The target is a metallo-beta-lactamase domain-containing protein from Phocaeicola vulgatus.

Target sequence: MHAILNTFKSGVGDCVFMRLIKDDATFSIMIDCGKYTPEINLFIKEKLHKHIDLLIVTHIDDDHINGVCEMLIAMPEITIGKIFYNCYQLLSGEGAF

Starting minibinder sequence: RRIIIIELISENTRTTFVVDLDDDRPQNEGEFPLPPPRDLPFDNVEVPRLDRDRGPDREETTIVFEFSDGDDRQTFRIRIIRIRQ

A model of the two together, with the target as the first chain:
Amino acid sequence: MHAILNTFKSGVGDCVFMRLIKDDATFSIMIDCGKYTPEINLFIKEKLHKHIDLLIVTHIDDDHINGVCEMLIAMPEITIGKIFYNCYQLLSGEGAF
Amino acid sequence: RRIIIIELISENTRTTFVVDLDDDRPQNEGEFPLPPPRDLPFDNVEVPRLDRDRGPDREETTIVFEFSDGDDRQTFRIRIIRIRQ
């Protein structure tokens, strides 16, 4: 198994992607997005095929989350497996009990 | 000047990737090996732990995944260090 790491400029913040690759299987991780850029949009379409297995937002400040909102508007067909944000209270896009 | 240091830490490996976000490129790509293949840990993911340590010019975030592989417990950690100068 190996990993491919892609780090994008994202306004005043950043956007990090990691792909865990085992044989023909890929697990995609997106960490933060300050601003949703054309470069990030193209990467998600061509390399991730409009699917993210794991989305992590490390902080609720605009320079970490704003681009996620922009992504959902620009690519409404995207599928996201699980979302974690604001520490560890979310599972599959829902806060803990 | 903005620099991101990303560390991938597993049982037997530690890999460090350093990116200068203020260079001319819109992105940087790095490829590195991970431990021998096991089942991908994310099919049955528990909520990862996020640890943050923030200073005036430096923010560290550690994302910790724990998972059981039959009779073994494994951790996978992503440590992100953001430096602003």

All structures here are predicted, and every binding outcome is computed from them rather than measured.

## Trial 1

With Leu21Glu and Ile63Ala, predicted affinity falls sharply, so the starting design remains the parent. Binder Leu21 rests against target Asp14, and glutamate puts a second negative charge there. On a binder strand, Ile63 packs against target Ile31 and Ile56, whereas alanine only grazes Ile56. Charge repulsion and lost hydrophobic packing could both contribute.

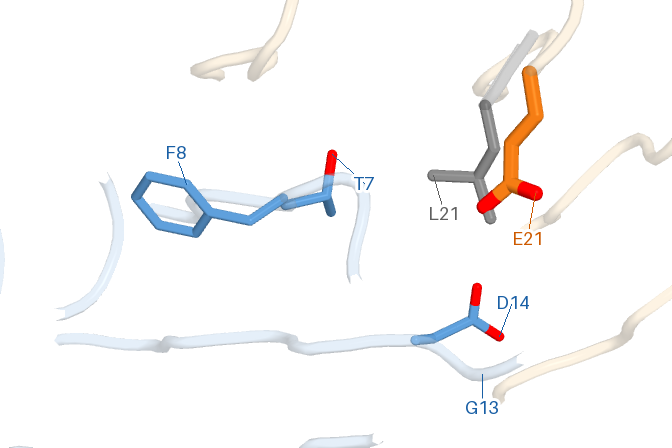
Leu21Glu near target Thr7, Phe8, Gly13 and Asp14, with the old side chain gray, the new one orange and target residues blue. Each close-up shows one of several predicted models, with close polar atoms joined by dashes; the discussion ignores those that don't recur across predictions.

## Trial 2

Gly30Ala and Pro48Leu are predicted to boost binding, and both carry forward. Binder strand position 30 keeps its backbone hydrogen bond to target Leu5, while position 48 loses its contact with target Phe84. Elsewhere, binder Phe42 gains packing against target Met1, Lys22 and Ala25. Replacing flexible glycine and restrictive proline may help the strands settle, but the local contacts do not explain the gain.

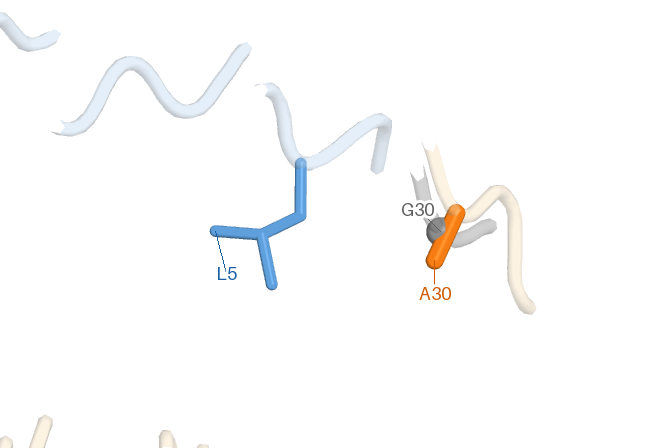
Gly30Ala beside target Leu5.

## Trial 3

Predicted binding is weaker with Arg52Lys and Glu59Asp, and the parent stays. From a binder strand, Arg52 hydrogen-bonds to target His59 and forms a salt bridge with Asp61. Lysine still lies against His59 but trades those bonds for one to His64. Shortening binder Glu59 removes its faint contact with His64. Arginine's broad, branched tip may fit this polar patch better.

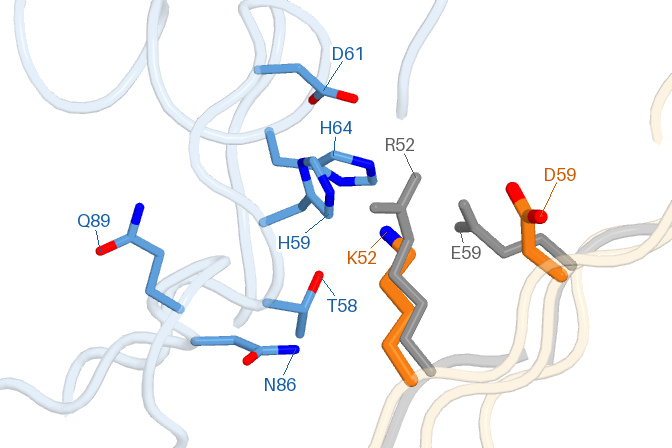
Arg52Lys and Glu59Asp with target Thr58, His59, Asp61 and His64.

## Trial 4

Leu40Val with Leu50Ile ranks higher and becomes the parent. Binder loop position 40 retains its backbone hydrogen bond to target Lys22, and strand position 50 still packs against target Thr58 and Phe84. Elsewhere, binder Ile6 reaches target Thr7 and binder Phe76 reaches target Leu20, although Arg52 loses its salt bridge. Isoleucine branches near the backbone, which suits strands and might help, but neither change is tested alone.

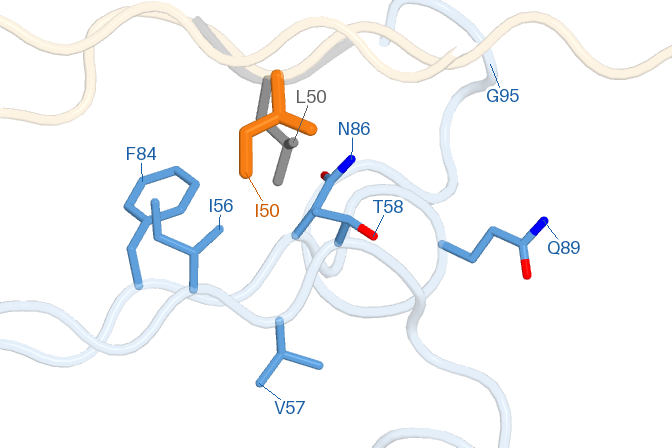
Leu50Ile among target Ile56, Thr58, Phe84 and Asn86.

## Trial 5

Leu21Phe and Arg54Pro leave predicted affinity about level, and neither is kept. In this parent, binder Leu21 only brushes the target. Phenylalanine packs against target Thr7, Phe8, Lys9 and Asp14 and adds a backbone hydrogen bond to Lys9. Proline removes binder Arg54's slight contact with target His59. Either the extra packing is worth little, or proline in a strand offsets it.

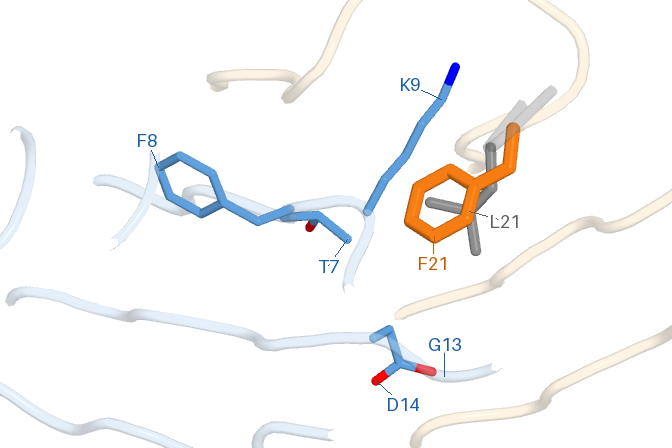
Leu21Phe beside target Thr7, Phe8, Lys9 and Asp14.

## Trial 6

Pairing Leu21Phe with Gln27Ile is expected to reduce affinity, so the parent stands. The new ring again lies against target Thr7, Phe8, Lys9 and Asp14. On the binder strand that pairs with the target, Ile27 keeps glutamine's contact with target Phe8 but cannot hydrogen-bond to Asn6. Binder Arg25 also loses its backbone bond to target Lys9. No single loss is clearly responsible.

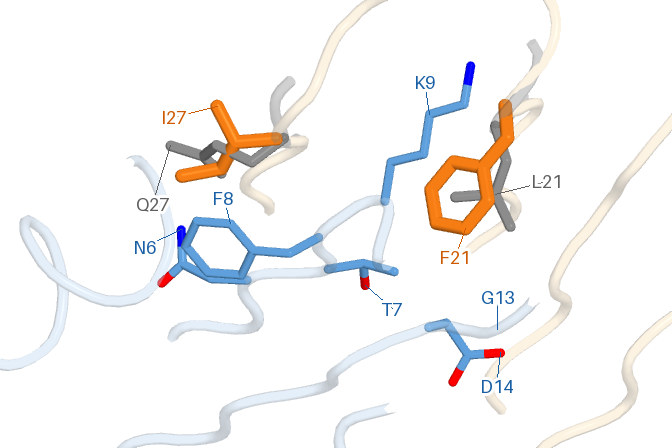
Leu21Phe and Gln27Ile with target Asn6, Thr7, Phe8, Lys9 and Asp14.

## Trial 7

The design with Arg52Leu and Ile80Trp ranks lower and is dropped. Binder Leu52 packs against target His59 and Tyr88 but lacks arginine's hydrogen bond to His59. Tryptophan at binder strand position 80 keeps the contact with target Ile31 and adds Val16 and Asp32. The lost bond may matter, or the large ring may crowd the interface.

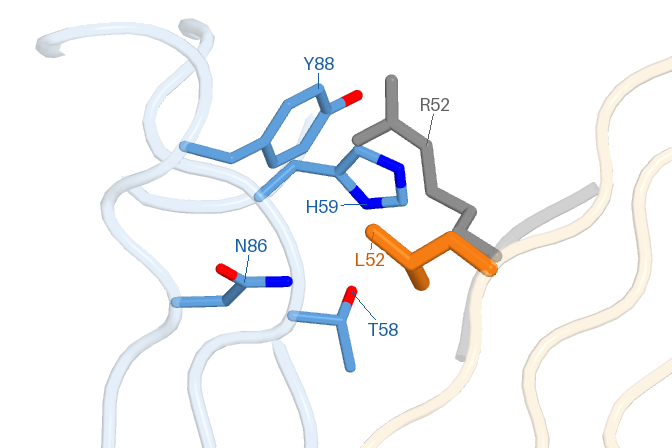
Arg52Leu near target Thr58, His59, Asn86 and Tyr88.

## Trial 8

Arg25Ala and Gln27Leu make little difference to predicted binding, and the parent is retained. Binder Leu27 packs against target Asn6 and Phe8 without glutamine's hydrogen bond, suggesting that bond is dispensable. Binder loop residues 23, 25 and 26 all lose their backbone bonds to target Lys9, so this attachment also seems to contribute little.

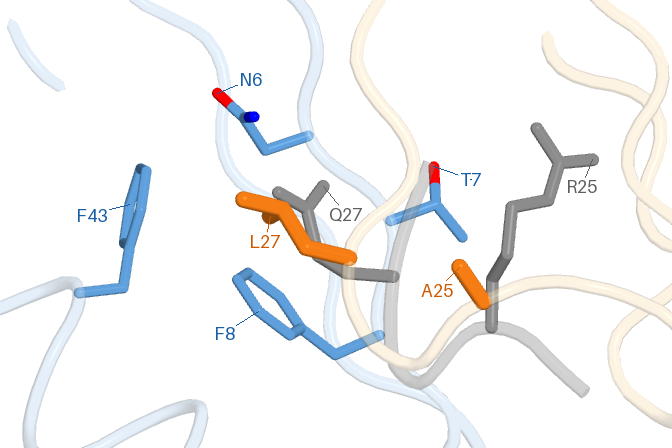
Gln27Leu and Arg25Ala with target Asn6, Thr7, Phe8 and Phe43.

## Trial 9

Ile4Arg and Phe42Met are predicted to diminish binding greatly, and both are discarded. Binder Phe42 sits in a loop, nestled among target Met1, Leu20, Lys22, Ala25, Thr26 and Phe27. Methionine loses Ala25 and Thr26, perhaps because a flexible chain fills the site less well than a flat ring. Binder Arg4 keeps isoleucine's contact with target Asp14 and adds a salt bridge, but a charge at this strand position could carry its own cost.

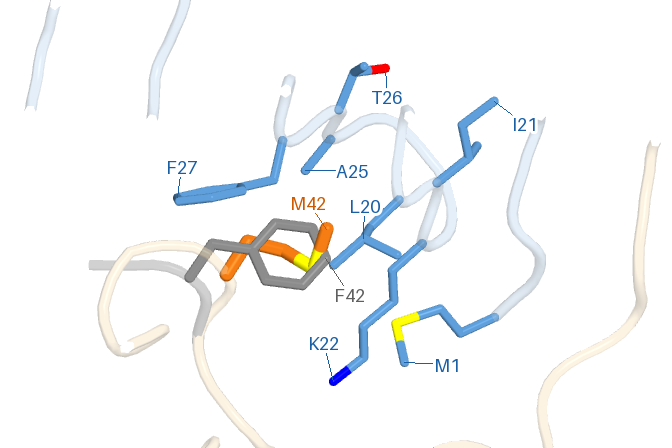
Phe42Met among target Met1, Leu20, Lys22, Ala25, Thr26 and Phe27.

## Trial 10

Predicted affinity falls with Val45Ile and Arg52Thr, leaving the parent in place. Binder strand position 45 still touches target Phe27 but loses its backbone hydrogen bond to Lys82. Short Thr52 bonds to the backbone of target Thr58 and no longer reaches His59. Lysine, leucine and threonine all forfeit the His59 hydrogen bond, which suggests it is useful, though each comes with a second change.

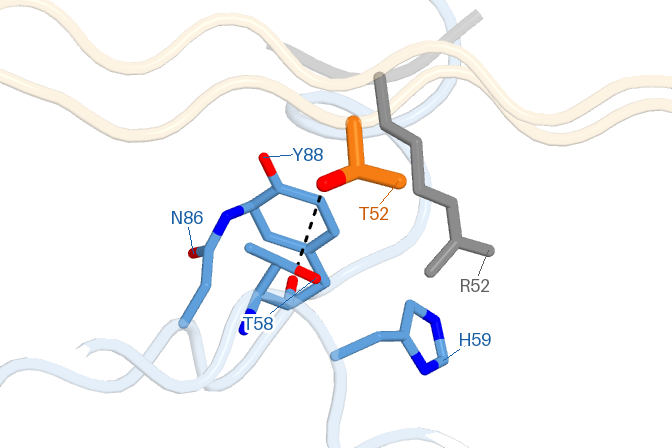
Arg52Thr near target Thr58, His59, Asn86 and Tyr88.

## Trial 11

Phe17Pro with Phe67Met gives weaker predicted binding and is not adopted. Binder Phe17 packs against target Leu5, whereas proline makes no lasting contact and lacks the backbone NH used in strand pairing. On another binder strand, Phe67 touches target Leu20 and Phe27, and methionine keeps only Phe27. Either loss of aromatic packing could account for the decline.

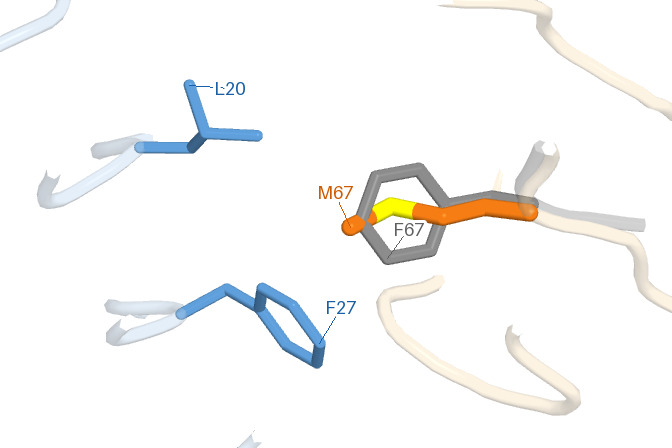
Phe67Met beside target Leu20 and Phe27.

## Trial 12

Asp71Glu and Phe76Ile are expected to reduce affinity, so neither carries forward. Binder loop position 71 has no stable target contact with either acid. Phe76 extends from a binder strand to target Met1 and Leu20, and isoleucine loses both. Binder Pro37 also parts from Met1. The missing ring is the likelier cause.

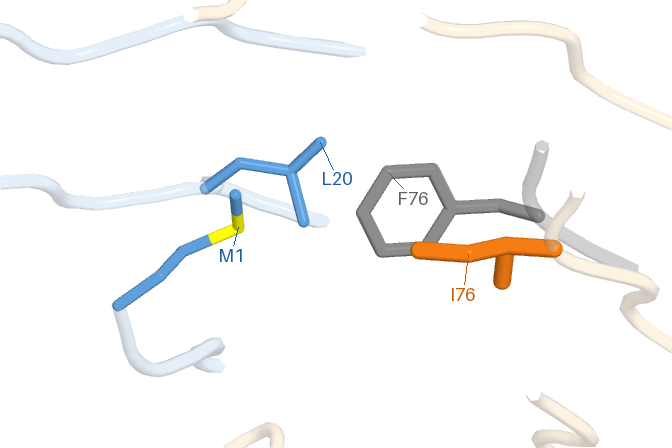
Phe76Ile near target Met1 and Leu20.

## Trial 13

Predicted affinity holds roughly steady with Ile6Val and Glu29Gln, and the parent stays. At binder strand position 6, the smaller valine keeps target Leu5 but loses Thr7 and Val16. Binder Gln29 preserves packing against target Ile4 and Asn6 and the hydrogen bond to Asn6, while giving up the salt bridge to Arg19. Neither that charge pair nor isoleucine's extra reach appears essential.

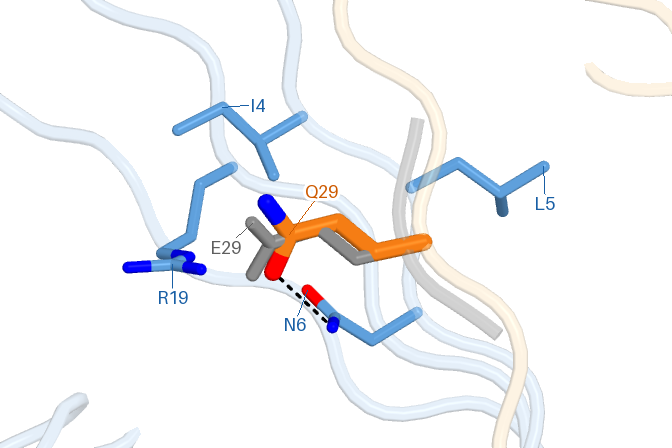
Glu29Gln with target Ile4, Leu5, Asn6 and Arg19.

## Trial 14

Arg25Glu and Ala30Gly rank about even with the parent, which is retained. Binder position 25 again loses its backbone bond to target Lys9, while Gly30 pairs with target Leu5 just as alanine does. Since glycine returns without evident cost, the gain in trial 2 may owe more to Pro48Leu, though the accompanying changes leave this uncertain.

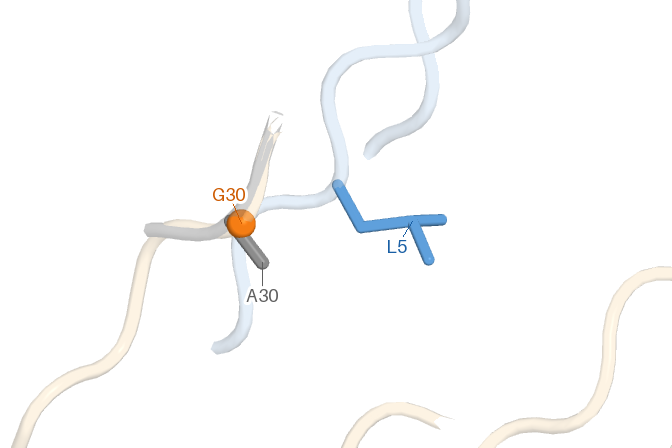
Ala30Gly beside target Leu5.

## Trial 15

Asp23Arg with Glu31Ile barely shifts predicted binding and is not kept. Binder position 23 loses its backbone bond to target Lys9, while neighboring Asp22 picks up a salt bridge to that lysine. On the binder's pairing strand, Ile31 lies against target His2 and Ile4 without glutamate's hydrogen bond to His2. Packing may be sufficient there.

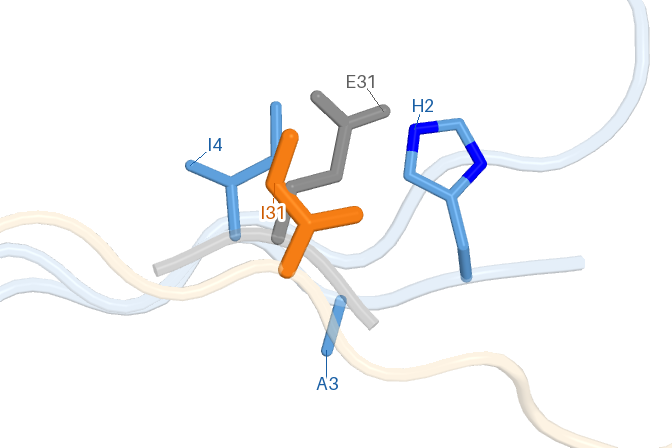
Glu31Ile with target His2, Ala3 and Ile4.

## Trial 16

With Arg2Tyr and Gln27Val, predicted binding is essentially unchanged, so the parent continues. Binder Arg2 hydrogen-bonds to the backbone of target loop residues Gly11 and Val12. Tyrosine instead packs against Gly13 and Asp14 and bonds to Asp14, perhaps an even exchange. Binder Val27 loses target Asn6 and Phe8, making those contacts an unlikely explanation for trial 6.

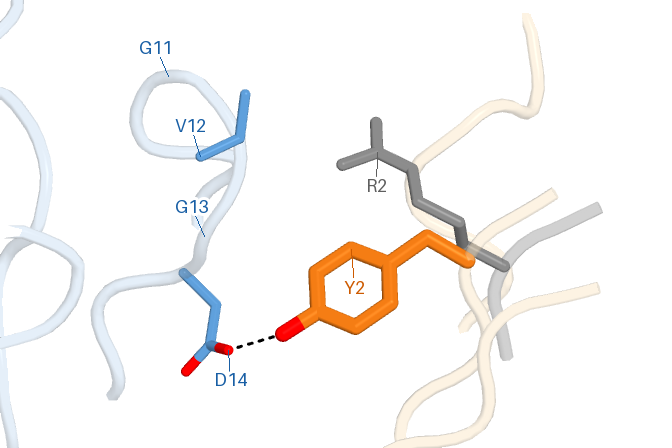
Arg2Tyr beside target Gly11, Val12, Gly13 and Asp14.

## Trial 17

Glu31Phe and Phe76Val lower predicted affinity, and both are set aside. Binder Phe31 touches target Ile4 but loses His2 entirely. Binder Val76, like isoleucine before it, reaches neither target Met1 nor Leu20. This repeat strengthens the case for a large ring at position 76, although Phe31 may share the cost.

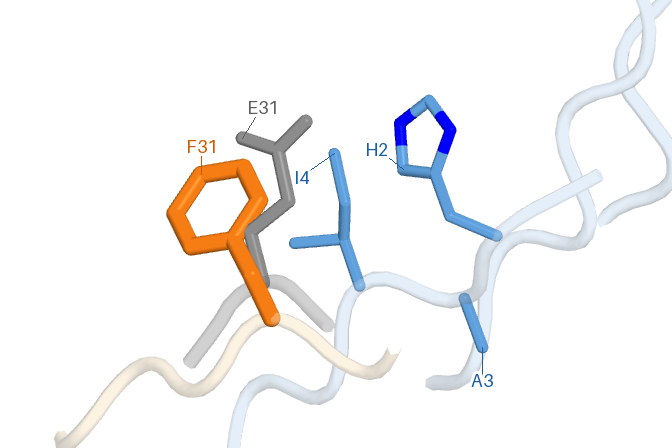
Glu31Phe with target His2, Ala3 and Ile4.

## Trial 18

Leu21Phe combined with Val45Leu ranks lower, and the parent stands. Binder Phe21 makes the same contacts as in trial 5, including the backbone bond to target Lys9. Binder Leu45 keeps target Phe27 but, like isoleucine, loses the backbone bond to Lys82. A larger side chain may nudge this strand out of place, though Phe21 cannot be excluded as a cause.

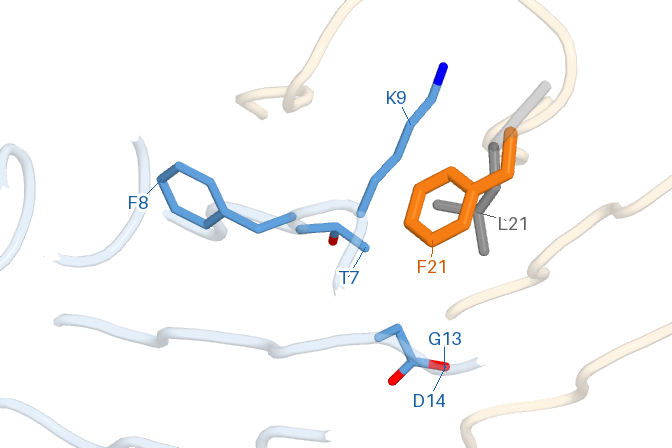
Leu21Phe beside target Thr7, Phe8, Lys9 and Asp14.

## The resulting design

The best design comes from trial 4 and carries Gly30Ala, Leu40Val, Pro48Leu and Leu50Ile. Its interface is confidently modelled, and its predicted binding is far stronger than that of the starting design.

Final sequence: RRIIIIELISENTRTTFVVDLDDDRPQNEAEFPLPPPRDVPFDNVEVLRIDRDRGPDREETTIVFEFSDGDDRQTFRIRIIRIRQ

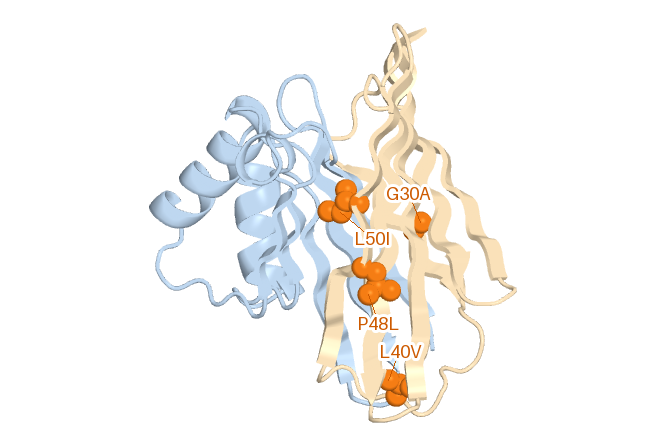
The final complex, with the target pale blue, the binder pale orange and side chains that differ from the start as orange spheres.

## What this target wants

The predictions favor a binder that pairs its backbone with the target's first strand, here through binder residues 28, 30 and 32 bonding to target Thr7, Leu5 and Ala3. Hydrophobic packing appears to carry much of the rest. Binder Phe42, Phe67 and Phe76 cover the patch around target Met1, Leu20 and Phe27, while Phe17 meets target Leu5 and Ile63 meets target Ile31 and Ile56.

Other favored binder residues are arginine at 52 to bond with target His59, compact valine at 45, and the combination of Val40 with Ile50. Positions 2, 6, 23, 25, 29 and 30 appear more tolerant, while 27 and 31 accept some substitutions.

Because changes come in pairs, the cautions are inferences. The predictions argue against shrinking the hydrophobic anchors, placing an acid at binder position 21 beside target Asp14, or putting proline at 17. Designs with arginine at 4, tryptophan at 80 or phenylalanine at 21 gain contacts yet never rank higher, so added contact alone is a poor guide to predicted affinity.